# Antibody variants against a HicB-like antitoxin

The target was a bacterial protein containing a HicB-like antitoxin domain.

Target sequence: MLKNLDRVKVVLKNGEDGYILAECPSIPGCRSQGKTRAEAITNIREAAELCLDVRRGEGWPLFEEPHTPIDPRADVIELEL

Starting Fv, with VH and VL each numbered sequentially: VH: QVQLQESGPGLVKPSETLSLTCTVSGFSMTKYEVHWVRQAPGKGLEWLGVIFGNRRTTYNTPFTSRLTISVDTSKNQFSLKLSSVTAADTAVYYCARDFIGSLDHWGQGTLVTVSS VL: EIVLTQSPDFQSVTPKEKVTITCRASQSVDSLLHWYQQKPDQSPKLLIKHTKYLDSGIPSRFSGSGSGTDFTLTINSLEAEDAATYYCQQSLMGTWTFGQGTKLEIK

The predicted pose of the binder on its target:
């Protein structure tokens, strides 16, 4: 669990199977999906908490800067963790 | 210790359903994702799909009509069913655990041959 | 679908040489590019995760680099045991894909 709340960006997009896909660019490998945008947002919060727990247990940096800037036209939200 | 082991029949007739299980230990089935990957003889790796810790699934596009991935936590098992198989489905089938986007533990694989 | 194209498909190399294998993605996958080694009749083995991080127990002669669409696996002093097929894999959101593989043989 983080000592202070951190804000992370979440990128949302339409998947090939009709699901809404979500990922956190600053937490590589942190992804989830949902049938709706709201469901995808709920699920990515849970995935982010799991990813951070795993990273802490492995001793890796909790966050990494994306190598590629997020497309400013992308569907992006911020989550407080 | 993280372990995964595939099992199932080695021979399946065309048009039938291929059914495999992946027995796991050493990690939380509710927190980690398990992927299925296959490899036809002499060919490369082909990603089939994933089941998320919250039980949702995503399948590679060519398989969406034929593939079902499921989990039974009481048996420590993930399952794969592929319907309407043809000779093109002959492959070694692997299950693997997802570690933040990479597959860090793999089963030994099981060969399934589709032949009449 | 994100296509991963490896180069070369095949390479025969002498022990102790430096080997470079490339993986090009059809669109950016950021740092979400991973490398696997597969020896004959064995399961794939994770070598490098997230572009550049060695998995536990992997020798330091292996290294990875790149970002976005262009990635490289390097073996700095090839050993005979490195004869294998190498695959890249992307884990950007959506469906995952593997490269077609690069087979290394040792003279």
């Amino acid at each position: 669990m983080l000592k202070n709340l951190d804000r992370v960006k979440v990128v949302l997009k339409n998947g090939e199977d009709g699901y809404i896909l979500a990922e956190c660019p600053s937490i590589p490998g942190c992804r989830s999906q949902g049938k709706t945008r709201a469901e995808a947002i709920t699920n990515i919060r849970e995935a982010a908490e799991l990813c951070l727990d795993v990273r802490r247990g492995e001793g890796w940096p909790l966050f990494e800067e994306p190598h590629t800037p997020i497309d400013p036209r992308a569907d992006v939200i911020e989550l407080e963790l | 210790q993280v372990q995964l082991q595939e099992s199932g029949p080695g021979l399946v007739k065309p048009s039938e359903t291929l059914s495999l299980t992946c027995t796991v230990s050493g990690f939380s089935m509710t927190k980690y994702e398990v992927h299925w990957v296959r490899q036809a003889p002499g060919k490369g790796l082909e990603w089939l799909g994933v089941i998320f810790g919250n039980r949702r699934t995503t399948y590679n596009t060519p398989f969406t009509s034929r593939l079902t991935i499921s989990v039974d936590t009481s048996k420590n098992q993930f399952s794969l069913k592929l319907s309407s198989v043809t000779a093109a489905d002959t492959a070694v089938y692997y299950c693997a655990r997802d570690f933040i986007g990479s597959l860090d533990h793999w089963g030994q694989g099981t060969l399934v041959t589709v032949s009449s | 679908e994100i296509v991963l194209t490896q180069s070369p498909d095949f390479q025969s190399v002498t022990p102790k040489e430096k080997v470079t294998i490339t993986c090009r993605a059809s669109q950016s996958v950021d740092s979400l590019l991973h490398w696997y080694q597969q020896k004959p009749d064995q399961s794939p083995k994770l070598l490098i995760k997230h572009t550049k991080y060695l998995d536990s127990g992997i020798p330091s002669r292996f290294s990875g680099s790149g970002s976005g669409t262009d990635f490289t696996l390097t073996i700095n002093s090839l050993e005979a045991e490195d004869a294998a097929t190498y695959y890249c894999q992307q884990s950007l959101m959506g469906t995952w894909t593997f490269g077609q593989g690069t087979k290394l043989e040792i003279k």

All structures and outcomes here were computed, with a prediction rather than an assay settling each comparison.

## The VL rim and the CDR3 loops

Round 1 made VL D30Y+Y53R. VL D30, in CDR-L1, had grazed target T68, and VL Y53, in CDR-L2, had grazed target W60 and E64. Predicted binding was reduced, so the starting design remained the template. The variant could not be placed reliably, leaving the cause open.

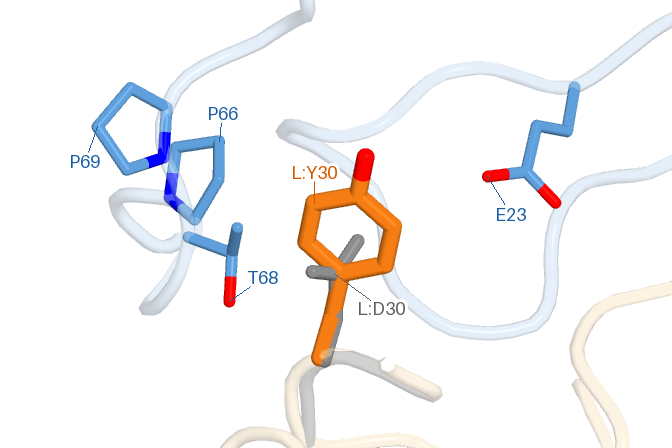
VL D30Y laid onto the earlier pose, with the old side chain gray, the new one orange, and target E23, P66, T68 and P69 blue. Each close-up shows one of several predicted models, with close polar atoms joined by dashes; the text counts only contacts that most of the models share.

Round 2 paired VH I100P + VL D30S, changing the same aspartate and a CDR-H3 isoleucine that rested against target V54. The calculation disfavored the pair and gave no trustworthy pose. Proline may have distorted the loop, but its effect was not isolated.

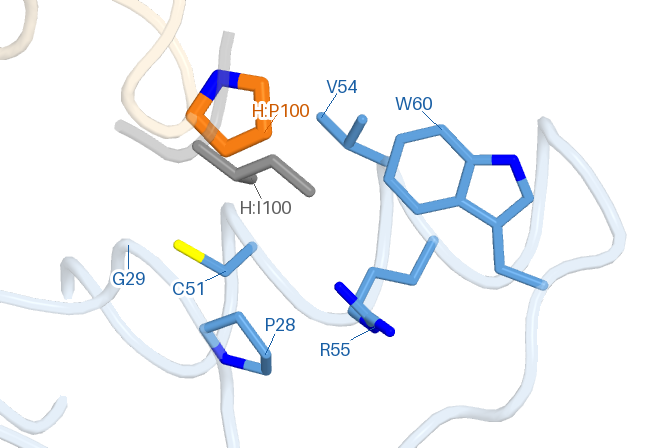
VH I100P with target P28, G29, C51, V54, R55 and W60.

In round 3, VL D30Y+W96E altered the aspartate near target T68 and the CDR-L3 tryptophan lying against target R31. The variant was predicted to bind more weakly, and its placement was uncertain. Glutamate could in principle pair with arginine, but lacks the flat face that tryptophan offers it.

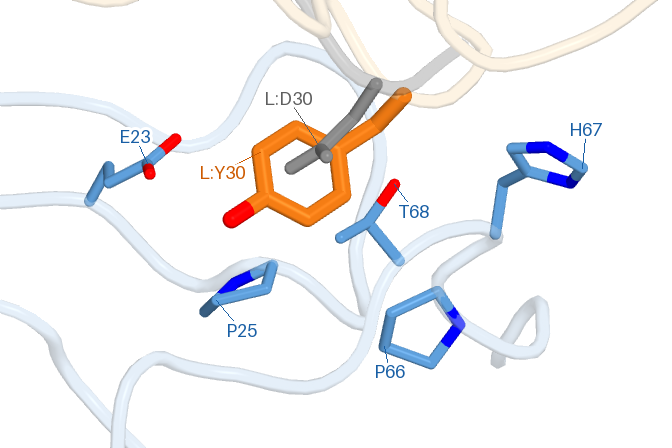
VL D30Y with target E23, P25, P66, H67 and T68.

Round 4, VL S28G+Y53K, replaced a CDR-L1 serine hydrogen-bonded to target T68 and the tyrosine beside target W60. It was inferior by the score, and the template stood. Without a dependable pose, neither the missing hydroxyl nor the missing ring could be blamed.

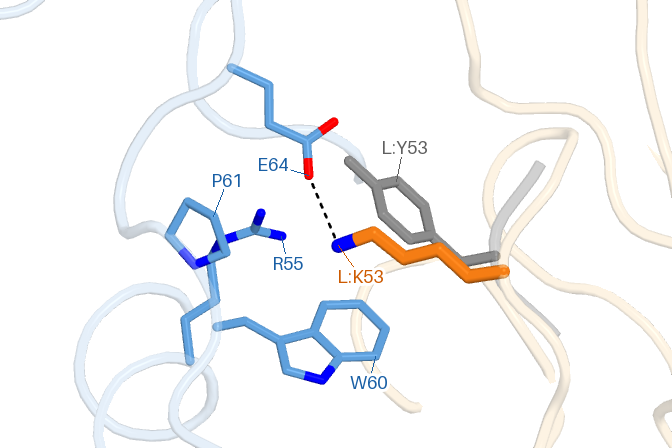
VL Y53K with target R55, W60, P61 and E64.

## CDR-H2, CDR-L3 and the target's strands

Round 5 combined VH R55G + VL M93G. The CDR-H2 arginine had no persistent partner, whereas the CDR-L3 methionine covered target strand residues K13, L21, A22 and E23. Predicted binding improved, and this variant became the template.

VL G93 only brushed target R31, but new hydrogen bonds joined the VL L92 backbone to that arginine and VH N54 to target E39. Three contacts disappeared: VH K31 with target L50, VH D98 with target R31, and VL S28 with target T68. The glycines perhaps let the loops settle differently, though neither could be credited alone.

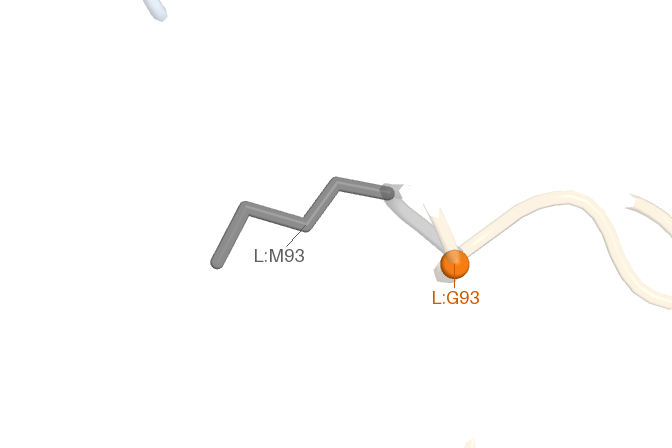
VL M93G, with the old binder laid onto the new pose and no target residue near enough to draw.

Round 6 introduced VH K31S+N54S+R56G. In CDR-H1, VH K31 had skimmed target E46. In CDR-H2, VH N54 had hydrogen-bonded to target Q33 and E39, while VH R56 formed a salt bridge with target D17 and leaned on Y19 and Q33. The variant was predicted to bind much more tightly, and all three substitutions were carried forward.

VH S31 had no lasting contact and VH G56 only light ones. However, backbone hydrogen bonds now linked VH S54 to target Y19 and VH T57 to target D17, and VH F52 settled against target R31 and S32. VL S91 and L92 lost their backbone bonds to target R31. Smaller side chains probably let CDR-H2 lie closer to the strands.

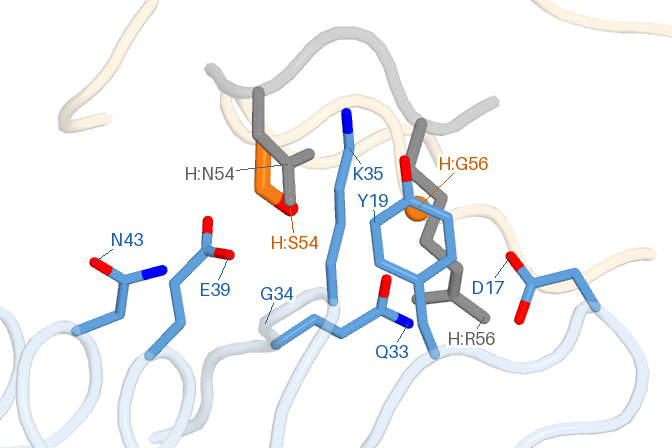
VH N54S+R56G with target D17, Y19, Q33 and E39 among the surrounding residues.

## CDR-L1 and the contacts around target R31 and V54

Round 7 tested VL D30Y alone. In this template, the aspartate sat against target P66 and hydrogen-bonded to the backbone of target H67. Predicted binding fell sharply. No reliable pose emerged, but a bulky ring plausibly could not reproduce a short carboxylate's approach to the backbone.

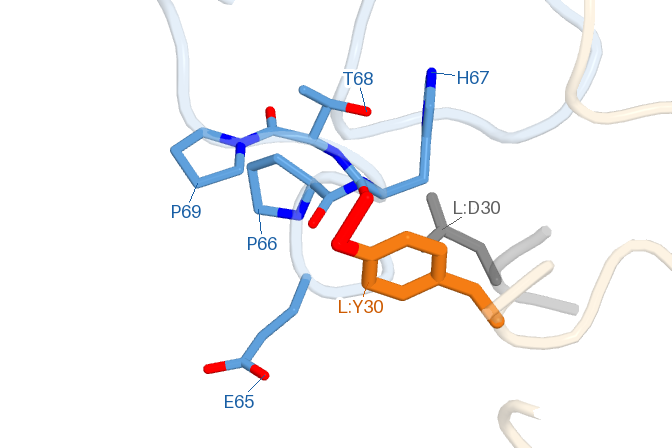
VL D30Y beside the target stretch from E65 to P69.

Round 8 brought together VH D98I+F99P + VL S28D. In CDR-H3, VH D98 had regained its salt bridge to target R31 and VH F99 lay against target V54; VL S28 touched and hydrogen-bonded to target H67. The calculation strongly disfavored the combination.

VL D28 preserved the serine's contacts, but VH I98 lost its partner and VH P99 merely grazed target L50. Although VH E33 picked up a salt bridge to target R31, removing an acid beside that arginine, constraining the loop with proline, or both, probably cost more.

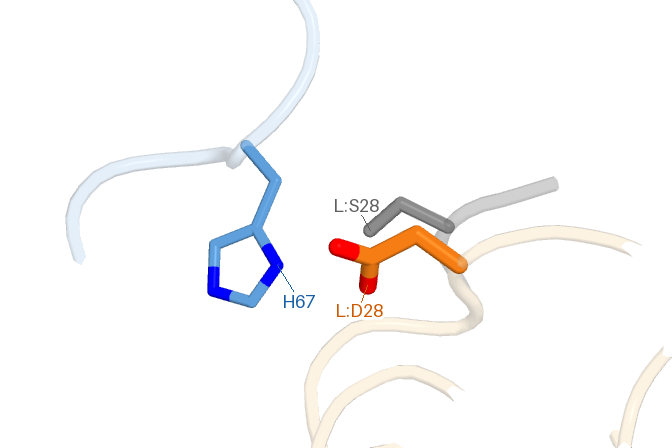
VL S28D with target H67.

In round 9, the substitutions were VH V50A+F52D+I100V. VH V50 had brushed target R31, VH F52 had spanned target R31, S32 and Q33, and VH I100 had met target W60. The result was far inferior by the score, with no credible placement. Shrinking three hydrophobic side chains together may have removed too much packing surface.

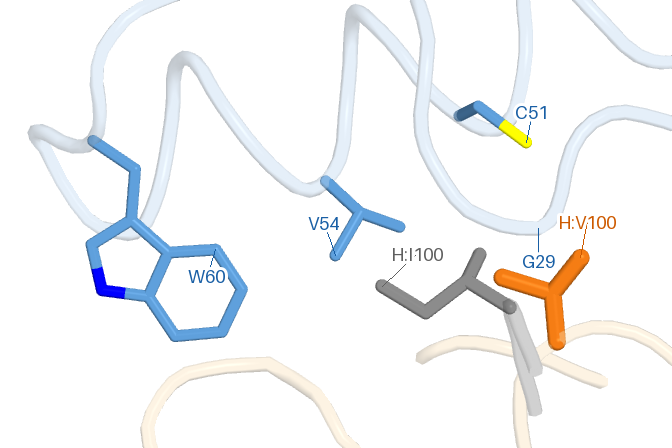
VH I100V with target G29, C51, V54 and W60.

Round 10 made VH F99L + VL D30E, at the residues facing target V54 and target P66 and H67, respectively. Predicted binding was reduced. The leucine scarcely reached the valine. The glutamate kept the backbone bond but lay against target H67 instead of P66, and VL S28 lost its hold on that histidine. The extra methylene may have disturbed CDR-L1, though the leucine could also have contributed.

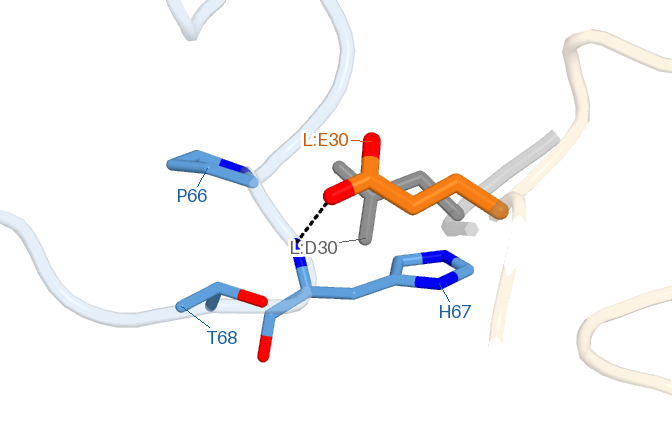
VL D30E with target P66, H67 and T68.

Round 11, VH T30S + VL W96F, changed a CDR-H1 threonine with no regular partner and the tryptophan against target R31. This variant was predicted to bind much more weakly. Neither new residue held a contact, and VH S54 lost its bond to target Y19. The likeliest reading was that the smaller ring no longer reached the arginine, although it was not tested separately.

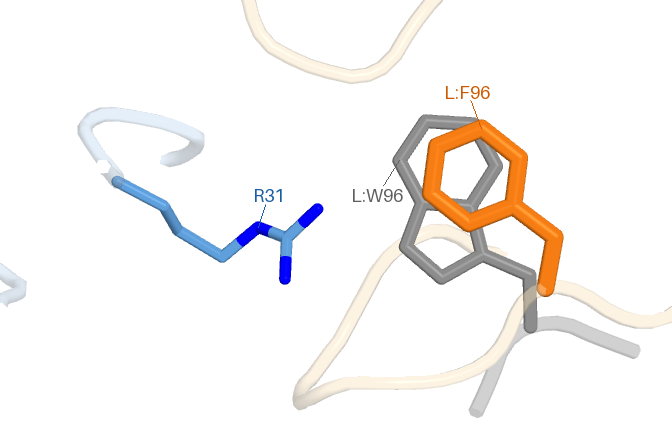
VL W96F with target R31.

Round 12 tried VH S54G+F99Y + VL L32S. VH S54 had made the backbone bond with target Y19, VH F99 had contacted target V54, and VL L32 in CDR-L1 had covered target P28 and G29. The set was heavily disfavored, leaving the round 6 template in place.

The tyrosine still met target V54, but the glycine only skimmed target Y19 and K35, and the serine hardly reached target P28. VL S28 also lost its bond to target H67. Lost hydrogen bonds and thinner nonpolar cover could both have mattered.

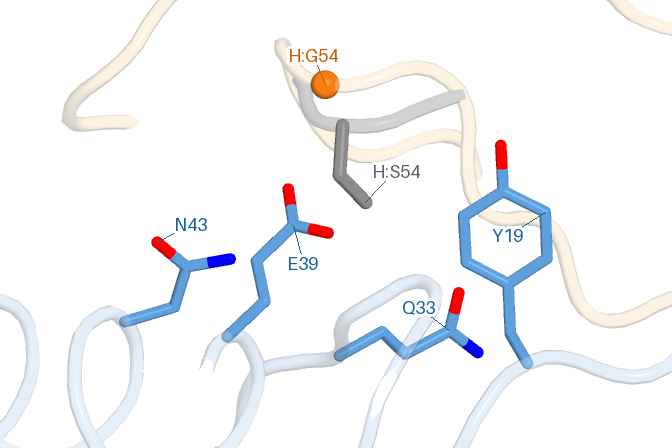
VH S54G with target Y19, Q33, E39 and N43.

## CDR-L3 and the periphery

Round 13 made the single substitution VL G94F, at a CDR-L3 position with no stable target contact. The calculation favored it, and it entered the template. The ring lay across target K13, L21, A22, E23 and R31, largely the patch that VL M93 had once covered. It probably helped by burying the leucine, the alanine and the aliphatic stems of their charged neighbors.

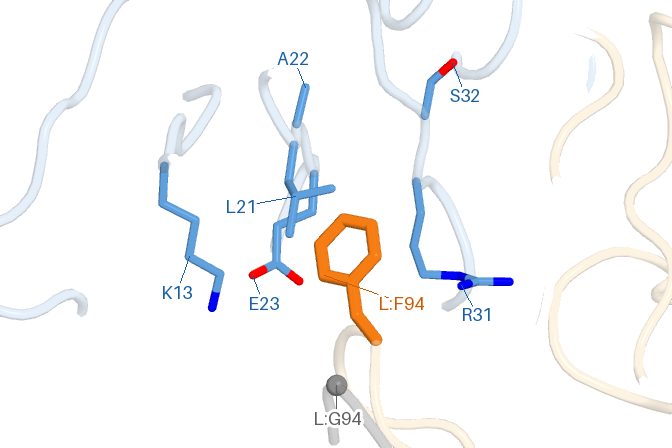
VL G94F with target K13, L21, A22, E23, R31 and S32.

Round 14 combined VH T30S+D104P + VL L92Q, in CDR-H1, CDR-H3 and CDR-L3, none at a residue then engaging the target. Predicted binding was essentially unchanged, and the template was kept. The replacements also made no lasting contacts, which probably explained the tolerance. This pointed further toward VL W96F as the liability in round 11.

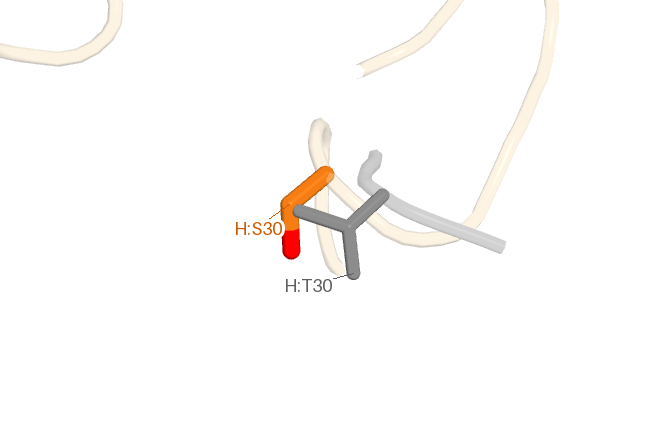
VH T30S, with no target residue close enough to show.

## Contacts around target D17, W60 and V54

In round 15, VH T57Y + VL Y53V replaced the CDR-H2 threonine that hydrogen-bonded to target D17, partly through backbone, and the tyrosine now resting on target W60. Predicted binding dropped steeply.

VH Y57 lay against target E16 and D17 and still bonded to the latter, but the backbone bond was gone. VL V53 kept contact with target W60, yet VL K49 lost that tryptophan and VL H50 lost target P28. Either a shifted CDR-H2 or a loosened VL rim could have been responsible.

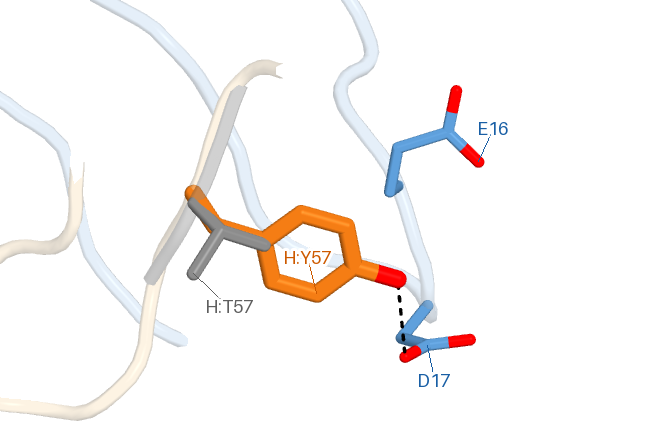
VH T57Y with target E16 and D17.

Round 16 made VH G56N + VL Y53L+F94I. The glycine had lightly touched target D17, Y19 and Q33, the tyrosine had met target W60, and the phenylalanine had covered the patch around target L21. The variant was far inferior by the score and could not be positioned with confidence. Crowding at CDR-H2 and the loss of two aromatic faces were both plausible causes.

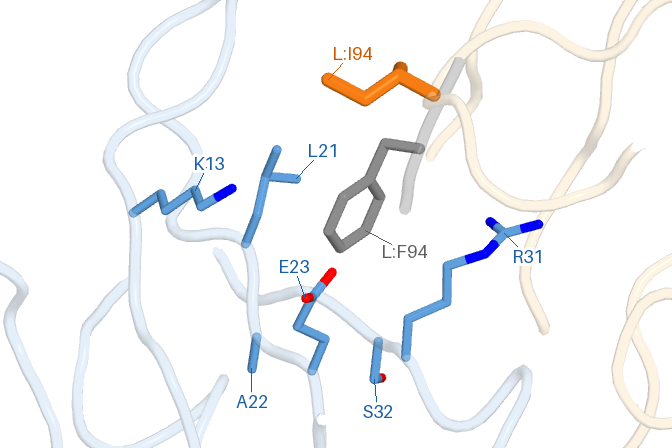
VL F94I with target K13, L21, A22, E23, R31 and S32.

Round 17 tested VH F99E alone, replacing the ring against target V54. Predicted binding stayed about the same, and the substitution was not retained. The glutamate made only glancing contact, but VH I100 moved from target W60 to V54, and VH Y32 met target L50. These adjustments may have compensated, suggesting that losing this ring was not itself the main cost in earlier combinations.

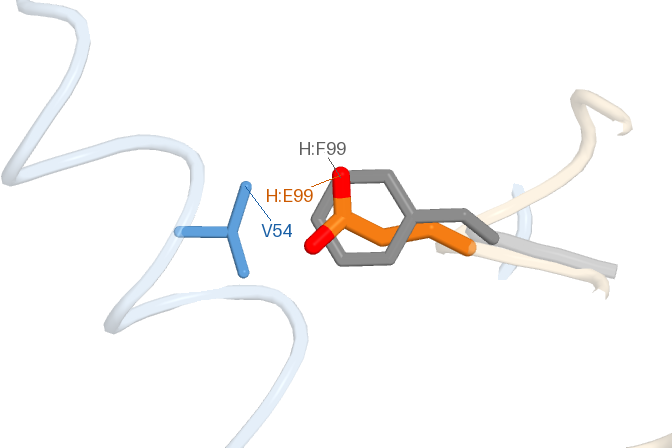
VH F99E with target V54.

## The whole interface

The best design was the round 13 template, carrying VH K31S+N54S+R55G+R56G + VL M93G+G94F. It had a confidently modelled interface and was predicted to bind far more tightly than the start.

Final sequences: VH: QVQLQESGPGLVKPSETLSLTCTVSGFSMTSYEVHWVRQAPGKGLEWLGVIFGSGGTTYNTPFTSRLTISVDTSKNQFSLKLSSVTAADTAVYYCARDFIGSLDHWGQGTLVTVSS VL: EIVLTQSPDFQSVTPKEKVTITCRASQSVDSLLHWYQQKPDQSPKLLIKHTKYLDSGIPSRFSGSGSGTDFTLTINSLEAEDAATYYCQQSLGFTWTFGQGTKLEIK

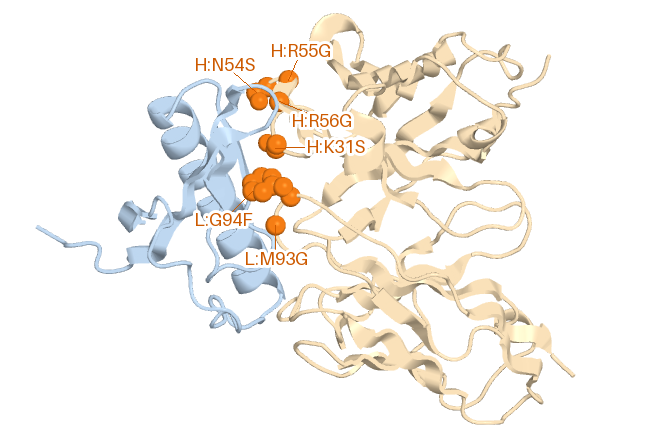
The final complex, with the target pale blue, the binder pale orange and side chains differing from the start as orange spheres.

On the target's strands, the predictions favored aromatic cover from VH F52, VL F94 and VL W96, with the acids VH E33 and D98 pairing with target R31. They preferred small residues at VH 54 to 56, alongside VH T57, allowing backbone hydrogen bonds to target Y19 and D17. Around target P28 and W60, they favored nonpolar or ring surfaces from VH I100 and VL L32, H50 and Y53. Beside target H67, short polar side chains at VL 28 and 30 fitted best, while VH 99 tolerated losing its ring.

The predictions argued against bulk at VL 30 or in the CDR-H2 turn, proline at VH 99 or 100, and trimming the aromatics around target R31 and W60. Only VL G94F, VL D30Y and VH F99E were tested alone, so the other preferences remained inferences from combined substitutions.